# Tuning a minibinder against a bacterial hydrogenase maturation protease, step by step

The target is a hydrogenase maturation protease from bacteria.

Target sequence: MKRTVVIGVGNEFRGDDGAGRMTARRLTETDLRGVDIFESSGEALSLMQCWADADRVILIDASSTGLPPGTVQRFDASQHPLPSRLFHTSTHAFSVAEAIEMARSLTALPPTVIVFGIEGANFDHGTGLTPEAEGGVSKALQHILTELS

Starting minibinder: SRIAELRRRLERAVARARREGLTPESLAEAIEIFERIAAEGKVDLEYARRLIASYRRSGDLEQLAELLLFLGEVVEKQDRRRQ

Co-folded model of the target and the binder:
Amino acid sequence: MKRTVVIGVGNEFRGDDGAGRMTARRLTETDLRGVDIFESSGEALSLMQCWADADRVILIDASSTGLPPGTVQRFDASQHPLPSRLFHTSTHAFSVAEAIEMARSLTALPPTVIVFGIEGANFDHGTGLTPEAEGGVSKALQHILTELS
Amino acid sequence: SRIAELRRRLERAVARARREGLTPESLAEAIEIFERIAAEGKVDLEYARRLIASYRRSGDLEQLAELLLFLGEVVEKQDRRRQ
């Protein structure tokens, strides 16, 4: 049986940067089986530890691409790099995209890597999720449940 | 194997650094051993060096110690798959 890992990425104290983590928390509340669910700041070591030895990883992160807030995009990074700087990151000089490429070079990346971006509206400290990002969380949850079916 | 031996030395170097107090100086030996592991494992050092430098710069030295141990394990696993 193939092992799937889901990782909600972000900083919950920076507004919509918490959207990925919230999506992971919603997934934990479902009666979902055969899937390991984690939260991460997006720091490279944390991500690699979470997806170690997985057959598929699904990452959920907030994005800032100019699309309407709450828009959910799906990227397949299994064979090709993500565009750099699409995703909001809170740590140590490495974005999620750069962490994926480092893991690829070490042959430490799962063979299937899917990334969902939830377009954020507000990344200010202490604001919680905007209504648009809450809607994005709901949409991402449904996409992920479909991906897992 | 040579990587397995180097990895055990890496673990000892990290343990010593933790006992002495984590500093860039106390971790220097561990970093050097990791670079030897990466060379033996034919791993691209560019990304690893950038990541190590980032952690050293930020002062997240406990995380740097954990990174070295984790990457050493990854390289050893890759080496075993080639055998």
């Amino acid at each position: 049986m193939k092992r799937t890992v889901v990782i909600g990425v972000g900083n919950e104290f920076r507004g919509d940067d918490g959207a990925g983590r919230m999506t992971a928390r919603r997934l934990t509340e479902t009666d979902l089986r055969g899937v390991d669910i984690f939260e991460s700041s997006g720091e490279a070591l944390s991500l690699m530890q979470c997806w170690a030895d997985a057959d598929r990883v699904i990452l959920i992160d907030a994005s800032s691409t100019g699309l309407p807030p709450g828009t959910v995009q799906r990227f397949d990074a299994s064979q090709h790099p993500l565009p750099s700087r699409l995703f909001h990151t809170s740590t140590h000089a490495f974005s999620v995209a750069e962490a994926i490429e480092m893991a690829r070079s070490l042959t430490a990346l799962p063979p299937t890597v899917i990334v969902f971006g939830i377009e954020g509206a507000n990344f200010d400290h202490g604001t919680g999720l905007t209504p648009e990002a809450e809607g994005g969380v709901s949409k991402a949850l449904q996409h992920i449940l479909t991906e897992l079916s | 194997s040579r990587i397995a031996e180097l990895r055990r030395r890496l673990e000892r170097a990290v343990a010593r650094a933790r006992r002495e107090g984590l500093t860039p100086e106390s971790l220097a030996e561990a970093i050097e051993i990791f670079e030897r592991i990466a060379a033996e494992g034919k791993v691209d050092l560019e990304y690893a060096r950038r990541l190590i430098a980032s952690y050293r710069r930020s002062g997240d030295l406990e995380q740097l110690a954990e990174l070295l141990l984790f990457l050493g394990e990854v390289v050893e696993k890759q080496d075993r798959r080639r055998q």

Every structure and every binding outcome below was computed by a model, not measured at the bench.

## 1. Y47→L, L67→I and V74→F

The Y47→L, L67→I, V74→F variant's affinity probably sinks far below that of the incumbent, meaning the best design so far, which here is the starting one. The incumbent stayed. In it, Y47 on the binder's helix 3 lay against the target's M102, L67 on helix 4 covered the target's L45, and V74, also on helix 4, only grazed L106 and A108. For the triple variant the model found no binding pose it could trust, so there are no new contacts to compare, and the three changes can't be told apart.

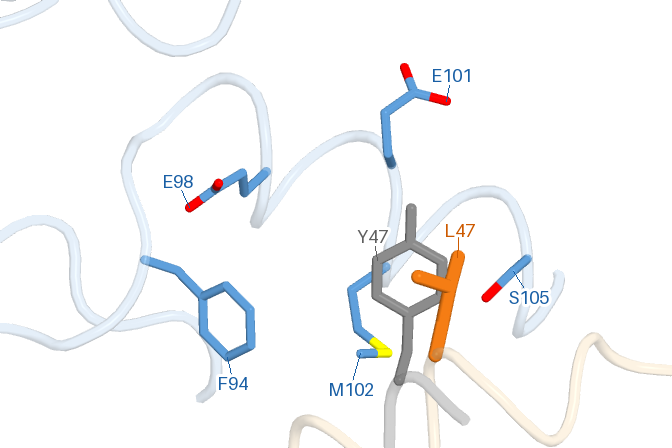
Close-up of Y47→L, with the old side chain in gray, the new one in orange and the target's F94, E98, E101, M102 and S105 in blue. Each close-up shows one of several predicted models, with close polar atoms joined by dashes; the text follows the consensus of the predictions, so the two can differ.

## 2. Y55→L and Q78→R

Y55→L with Q78→R, compared with the incumbent, is predicted to enhance affinity for the target, and the pair was carried forward. On helix 3, Y55 had touched the target's E43 and hydrogen-bonded to it; L55 made no steady contact. On helix 4, Q78 had touched T107 and hydrogen-bonded to its backbone. R78 reached both L106 and T107, with a hydrogen bond to T107. The longer arginine may have more than paid for the lost tyrosine contact, but the two changes were only tried together.

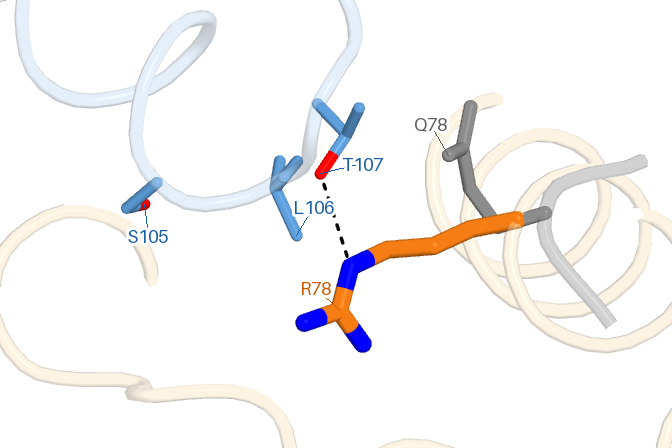
Close-up of Q78→R with the target's S105, L106 and T107.

## 3. D44→L

Put simply, D44→L is predicted to make this binder stick to the target much less tightly. The incumbent stayed. Residue 44 sits in a loop of the binder, at the margin of the interface. Both the original aspartate and the new leucine came only faintly near the target's S105. A charged side chain became a greasy one with almost no change in contact, so the contacts don't explain so large a drop.

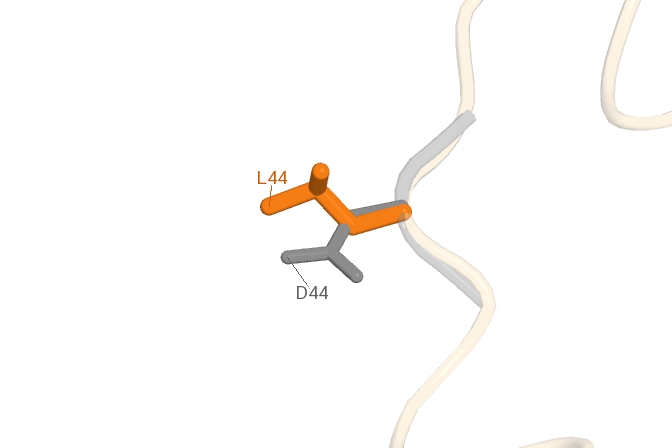
Close-up of D44→L, where no target residue is close enough to be drawn.

## 4. V74→L

With V74→L, predicted binding comes out weaker than for the incumbent, which was kept. V74 on helix 4 had brushed the target's L106 and A108. The leucine, one carbon larger, settled more firmly against A108. More greasy contact would normally be welcome here, so the local picture doesn't account for the loss.

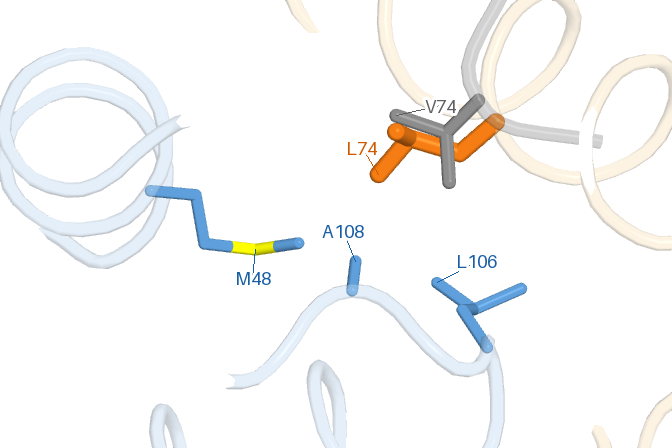
Close-up of V74→L with the target's M48, L106 and A108.

## 5. L51→A

The L51→A variant showed improved predicted binding to the target and became the new incumbent. L51, on helix 3, had rested against the target's F94 and M102; A51 kept only F94. Around it, the binder's L71 gained contact with M102 and Q63 gained contact with E43, while Y47 let go of F94. A likely reason is size: the smaller side chain may let neighboring parts of the binder sit better, at the price of some contact of its own.

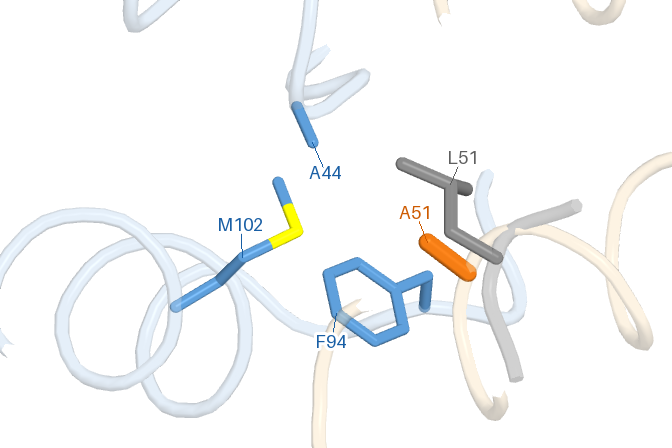
Close-up of L51→A with the target's A44, F94 and M102.

## 6. A48→Q and K77→E

It seems, on the model's prediction, that the A48→Q, K77→E variant binds the target far less strongly than the incumbent, which stayed in place. On helix 3, A48 had barely met M102, whereas Q48 lay against M102 and hydrogen-bonded to S105. On helix 4, K77 had been loosely near the target's D53, and E77 made no steady contact. The binder's Q63 also lost E43, and L71 lost M48. Placing a negative charge near D53 may have hurt, though the pair of changes doesn't prove it.

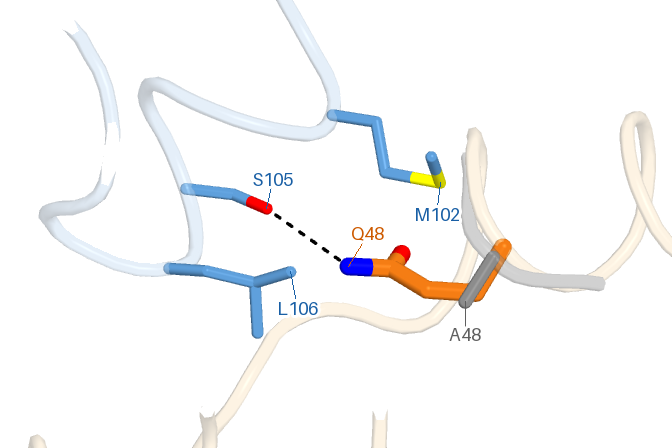
Close-up of A48→Q with the target's M102, S105 and L106.

## 7. R50→K, S54→F and L67→Y

The R50→K, S54→F, L67→Y variant's affinity probably sinks far below the incumbent's, so nothing was carried forward. In the incumbent, R50 on helix 3 lay along the target's F94 and formed a salt bridge with E98. S54, one turn further on, skimmed A93 and F94, and L67 on helix 4 covered L45. The model gave no trustworthy pose for the variant. Two of the three changes swap small or medium side chains for bulky aromatic ones, which may not fit, but the trial can't say which change did the damage.

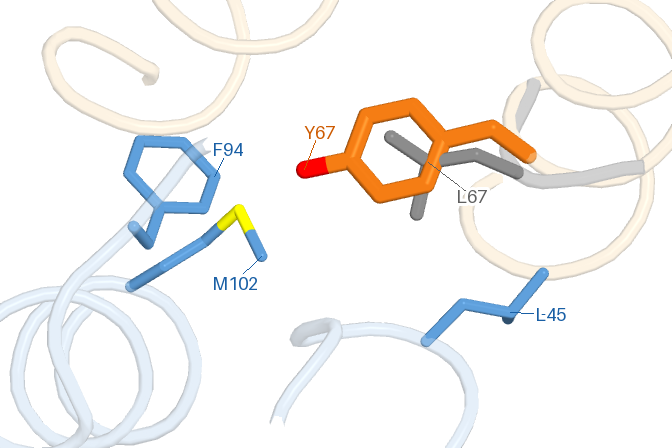
Close-up of L67→Y with the target's L45, F94 and M102.

## 8. A53→E

A53→E, compared with the incumbent, is predicted to reduce affinity for the target, and it was dropped. Residue 53 is on helix 3 but had no steady contact with the target, either as alanine or as glutamate. The one listed difference was elsewhere: the binder's Q63 no longer touched the target's E43. That is a thin basis for an explanation, and the cause remains open.

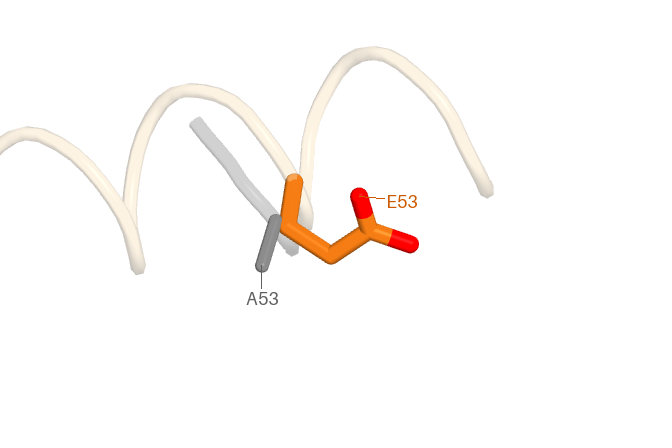
Close-up of A53→E, where no target residue is close enough to be drawn.

## 9. L55→Y, F70→Y and V74→L

Put simply, L55→Y, F70→Y and V74→L together are predicted to make this binder stick to the target more tightly, and all three were carried forward. Y55, restored on helix 3, touched the target's E43 and hydrogen-bonded to the backbone of L45. On helix 4, Y70 held on to L45 and M48 but gave up Q49, and L74 added A108 to the L106 contact that V74 already had. A51 also regained M102, while Q63 lost E43. The polar reach of Y55 may have helped, but no single change can be credited. V74→L had lost when tried alone in step 4, so its value seems to depend on its surroundings.

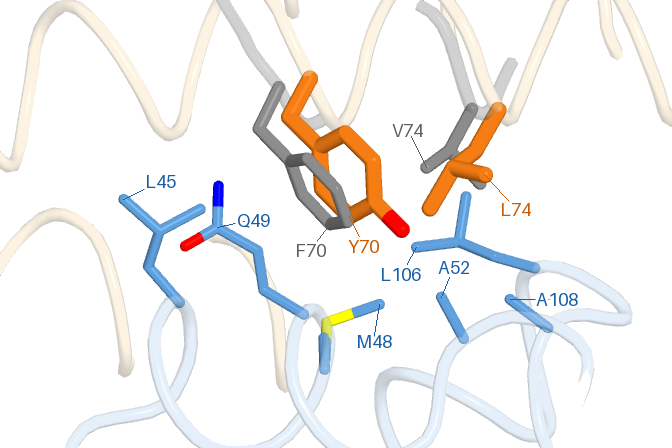
Close-up of F70→Y and V74→L with the target's L45, M48, Q49, A52, L106 and A108.

## 10. A51→Y, L71→V and R78→T

With A51→Y, L71→V and R78→T, predicted binding comes out far weaker than for the incumbent, which stayed. Y51 on helix 3 gained a good deal locally: it touched the target's A44, F94, E98 and M102 and hydrogen-bonded to the backbone of A99. On helix 4, V71 swapped M48 and M102 for L106, and T78 kept only a hydrogen bond to the backbone of L106. Elsewhere the binder lost V43's contact with L106, R50's salt bridge with E98 and Y55's hydrogen bond to L45. The bulk of Y51 may have pushed the others out of place, though the three changes were not separated.

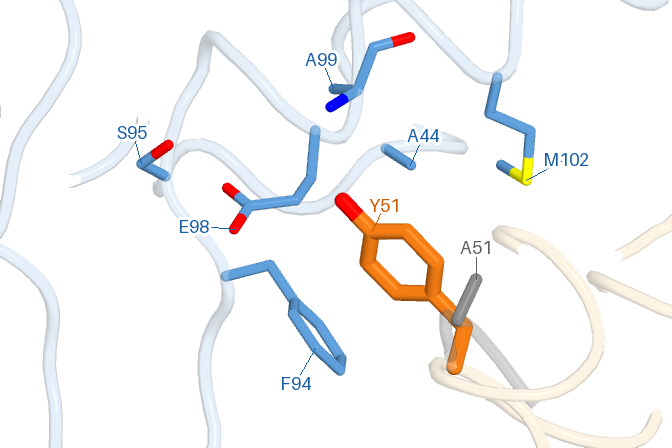
Close-up of A51→Y with the target's A44, F94, S95, E98, A99 and M102.

## 11. D60→E

The D60→E variant showed essentially unchanged predicted binding to the target, and the incumbent was kept. Residue 60 is in a loop of the binder and had no steady contact with the target before or after. Both side chains are negatively charged and differ by one carbon, which fits the flat result.

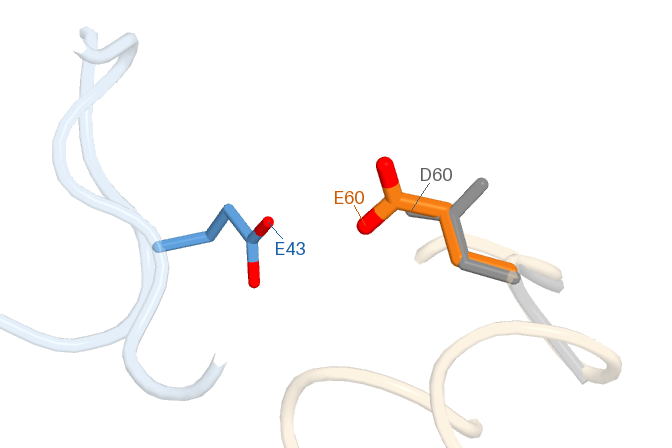
Close-up of D60→E with the target's E43.

## 12. S54→T, R78→L and R81→Q

It seems, again by prediction, that the S54→T, R78→L, R81→Q variant binds the target less strongly than the incumbent, which held its place. T54 on helix 3 made firmer contact with the target's A93 and F94 than S54 had. On helix 4 the trade went the other way: R78 had hydrogen-bonded to T107 and to the backbone of S105, while L78 only brushed L106 and T107. R81 had hydrogen-bonded to the backbone of T107, and Q81 made no steady contact. Losing those polar links is the likeliest reason, though it can't be pinned on one arginine.

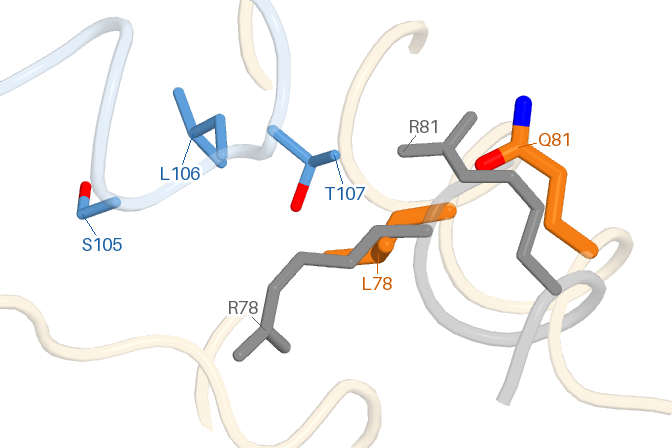
Close-up of R78→L and R81→Q with the target's S105, L106 and T107.

## 13. R50→K

The R50→K variant's affinity probably stays about level with the incumbent's, and the incumbent was retained. K50 on helix 3 still lay against the target's F94 and still formed the salt bridge with E98. Both side chains are long and positively charged, which is probably why the swap cost so little. It also makes R50→K an unlikely main culprit in step 7.

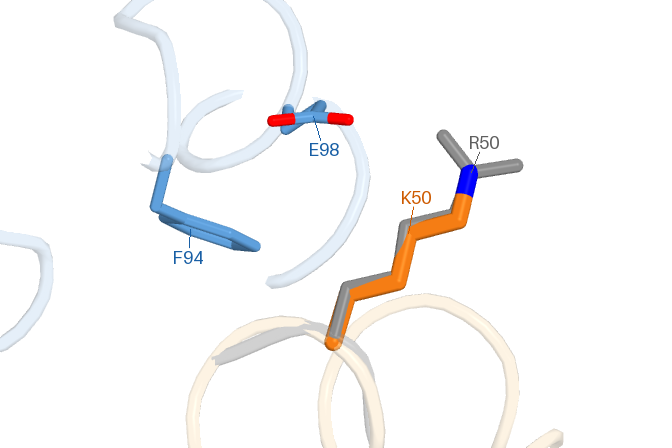
Close-up of R50→K with the target's F94 and E98.

## 14. A48→I

A48→I, compared with the incumbent, is predicted to roughly preserve affinity for the target, so the incumbent stayed. On helix 3, I48 rested against the target's M102 and L106, where A48 had only grazed M102. In exchange, A51 lost its own contact with M102. The added greasy surface may simply have been offset by that loss.

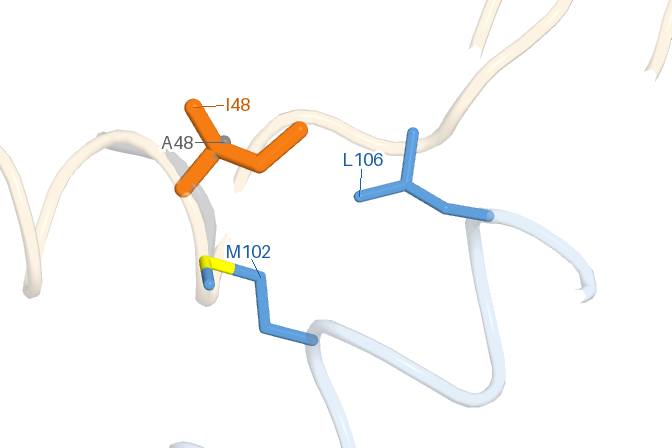
Close-up of A48→I with the target's M102 and L106.

## 15. Y70→H and R78→L

Put simply, Y70→H with R78→L is predicted to make this binder stick to the target much less tightly, and neither change was kept. On helix 4, H70 stayed on the target's L45 but lost M48. L78 only skimmed S105, L106 and T107, without the hydrogen bonds R78 had made to T107 and the backbone of S105. Y55 lost its hydrogen bond to L45 too. Leucine can't replace arginine's polar contacts, which may explain part of the drop; the share due to histidine is unknown.

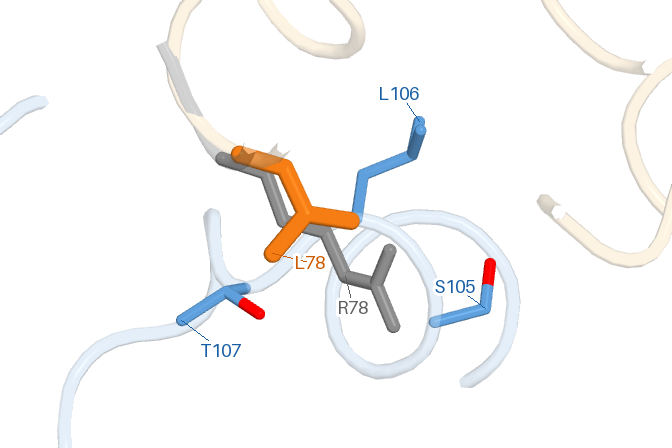
Close-up of R78→L with the target's S105, L106 and T107.

## 16. R50→Y and L74→Y

With R50→Y and L74→Y, predicted binding comes out far weaker than for the incumbent, which remained. R50 on helix 3 had paired with the target's E98 and lain along F94, and L74 on helix 4 had covered L106 and A108. The model offered no reliable pose for the variant. Tyrosine carries no positive charge to offer E98, a plausible handicap, but the bulk added at 74 could matter as much.

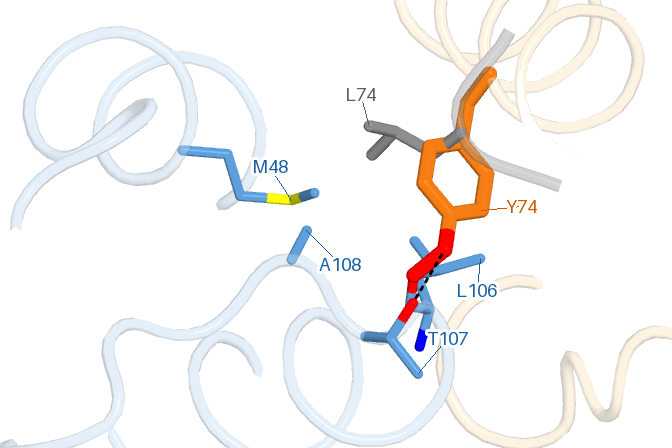
Close-up of L74→Y with the target's M48, L106, T107 and A108.

## 17. R78→W

The R78→W variant showed much reduced predicted binding to the target, and the incumbent stayed. W78 on helix 4 kept a hydrogen bond to the target's T107 and lay against it, but lost L106 and the hydrogen bond to the backbone of S105. Y55's hydrogen bond to L45 went as well. This was a single change, so the loss belongs to it: a large, uncharged aromatic ring seems a poor substitute for arginine here.

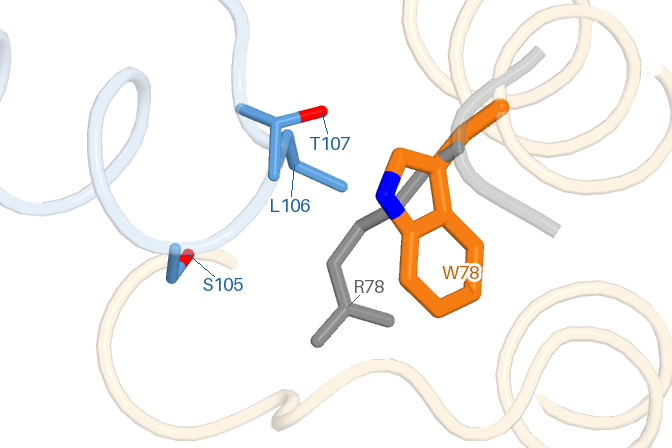
Close-up of R78→W with the target's S105, L106 and T107.

## 18. A51→L

It seems, from the prediction, that the A51→L variant binds the target far less strongly than the incumbent, which was kept. L51 on helix 3 touched the target's A44 and F94 but gave up M102, and R78 lost its hydrogen bond to T107. This undid the change from step 5, now in a different background, and the direction agreed: the smaller side chain was favored both times. Crowding is again the likely reason.

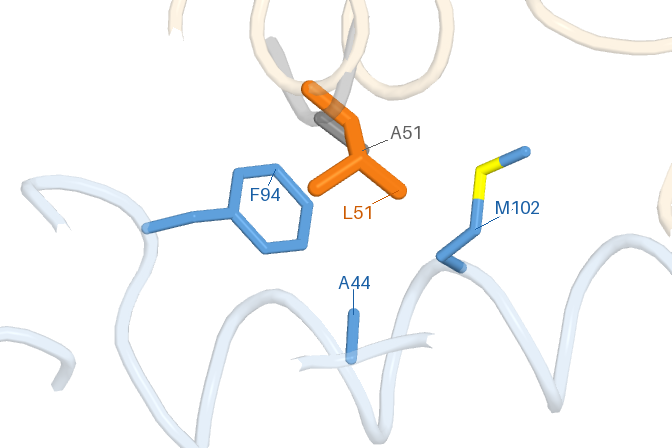
Close-up of A51→L with the target's A44, F94 and M102.

## 19. R50→Q, S54→R and Q63→D

The R50→Q, S54→R, Q63→D variant's affinity probably sinks far below the incumbent's, and it was not adopted. R50 on helix 3 had held the salt bridge with the target's E98, S54 had skimmed A93 and F94, and Q63 on helix 4 had lightly met E43 and L45. No dependable pose came out of the model. Glutamine can't form the salt bridge that R50 made, which may have contributed, but the three changes remain entangled.

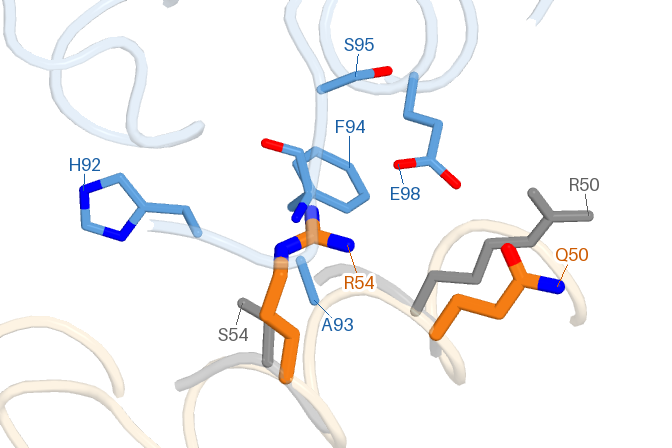
Close-up of S54→R and R50→Q, with the variant laid onto the earlier design's pose, and the target's H92, A93, F94, S95 and E98.

## The best design

The design from step 9 was the overall best, predicted to bind far more strongly than the start. It differs from it by L51→A, F70→Y, V74→L and Q78→R; Y55 was lost in step 2 and restored in step 9.

Final sequence: SRIAELRRRLERAVARARREGLTPESLAEAIEIFERIAAEGKVDLEYARRAIASYRRSGDLEQLAELLLYLGELVEKRDRRRQ

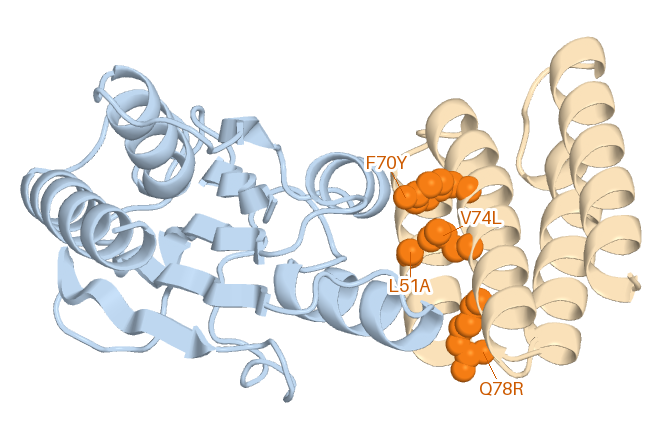
The whole final complex, with the target in pale blue, the binder in pale orange and the side chains that differ from the start as orange spheres.

## What this target wants from a binder

The clearest lesson is at binder position 51, facing the target's F94 and M102. The predictions favor a small alanine there: leucine lost to it in two backgrounds, and tyrosine fared badly too, though in company. More contact at this spot did not mean better predicted binding.

Position 78, beside S105, L106 and T107, favors arginine, which can be greasy along its length and polar at its end. Tryptophan failed alone; leucine and threonine failed only within combinations. R81 adds a hydrogen bond to T107's backbone and looks worth keeping, though it was never tested by itself.

Position 50 wants a long, positive side chain for E98. Lysine did as well as arginine, while tyrosine and glutamine appeared only in failed combinations.

Along helix 4, the target's L45, M48, L106 and A108 offer a greasy surface. Leucine at 67, tyrosine at 70 and leucine at 74 make up the best set found, but 74 depended on its background, and the larger aromatics tried there failed in combinations. Tyrosine at 55 is a reasonable choice for reaching E43 and L45, with its own contribution unresolved.

Position 48 tolerates isoleucine, and 60 tolerates glutamate. The predictions advise against D44→L and A53→E, even though neither residue makes firm contact, and suggest caution about adding negative charge at 77, near D53.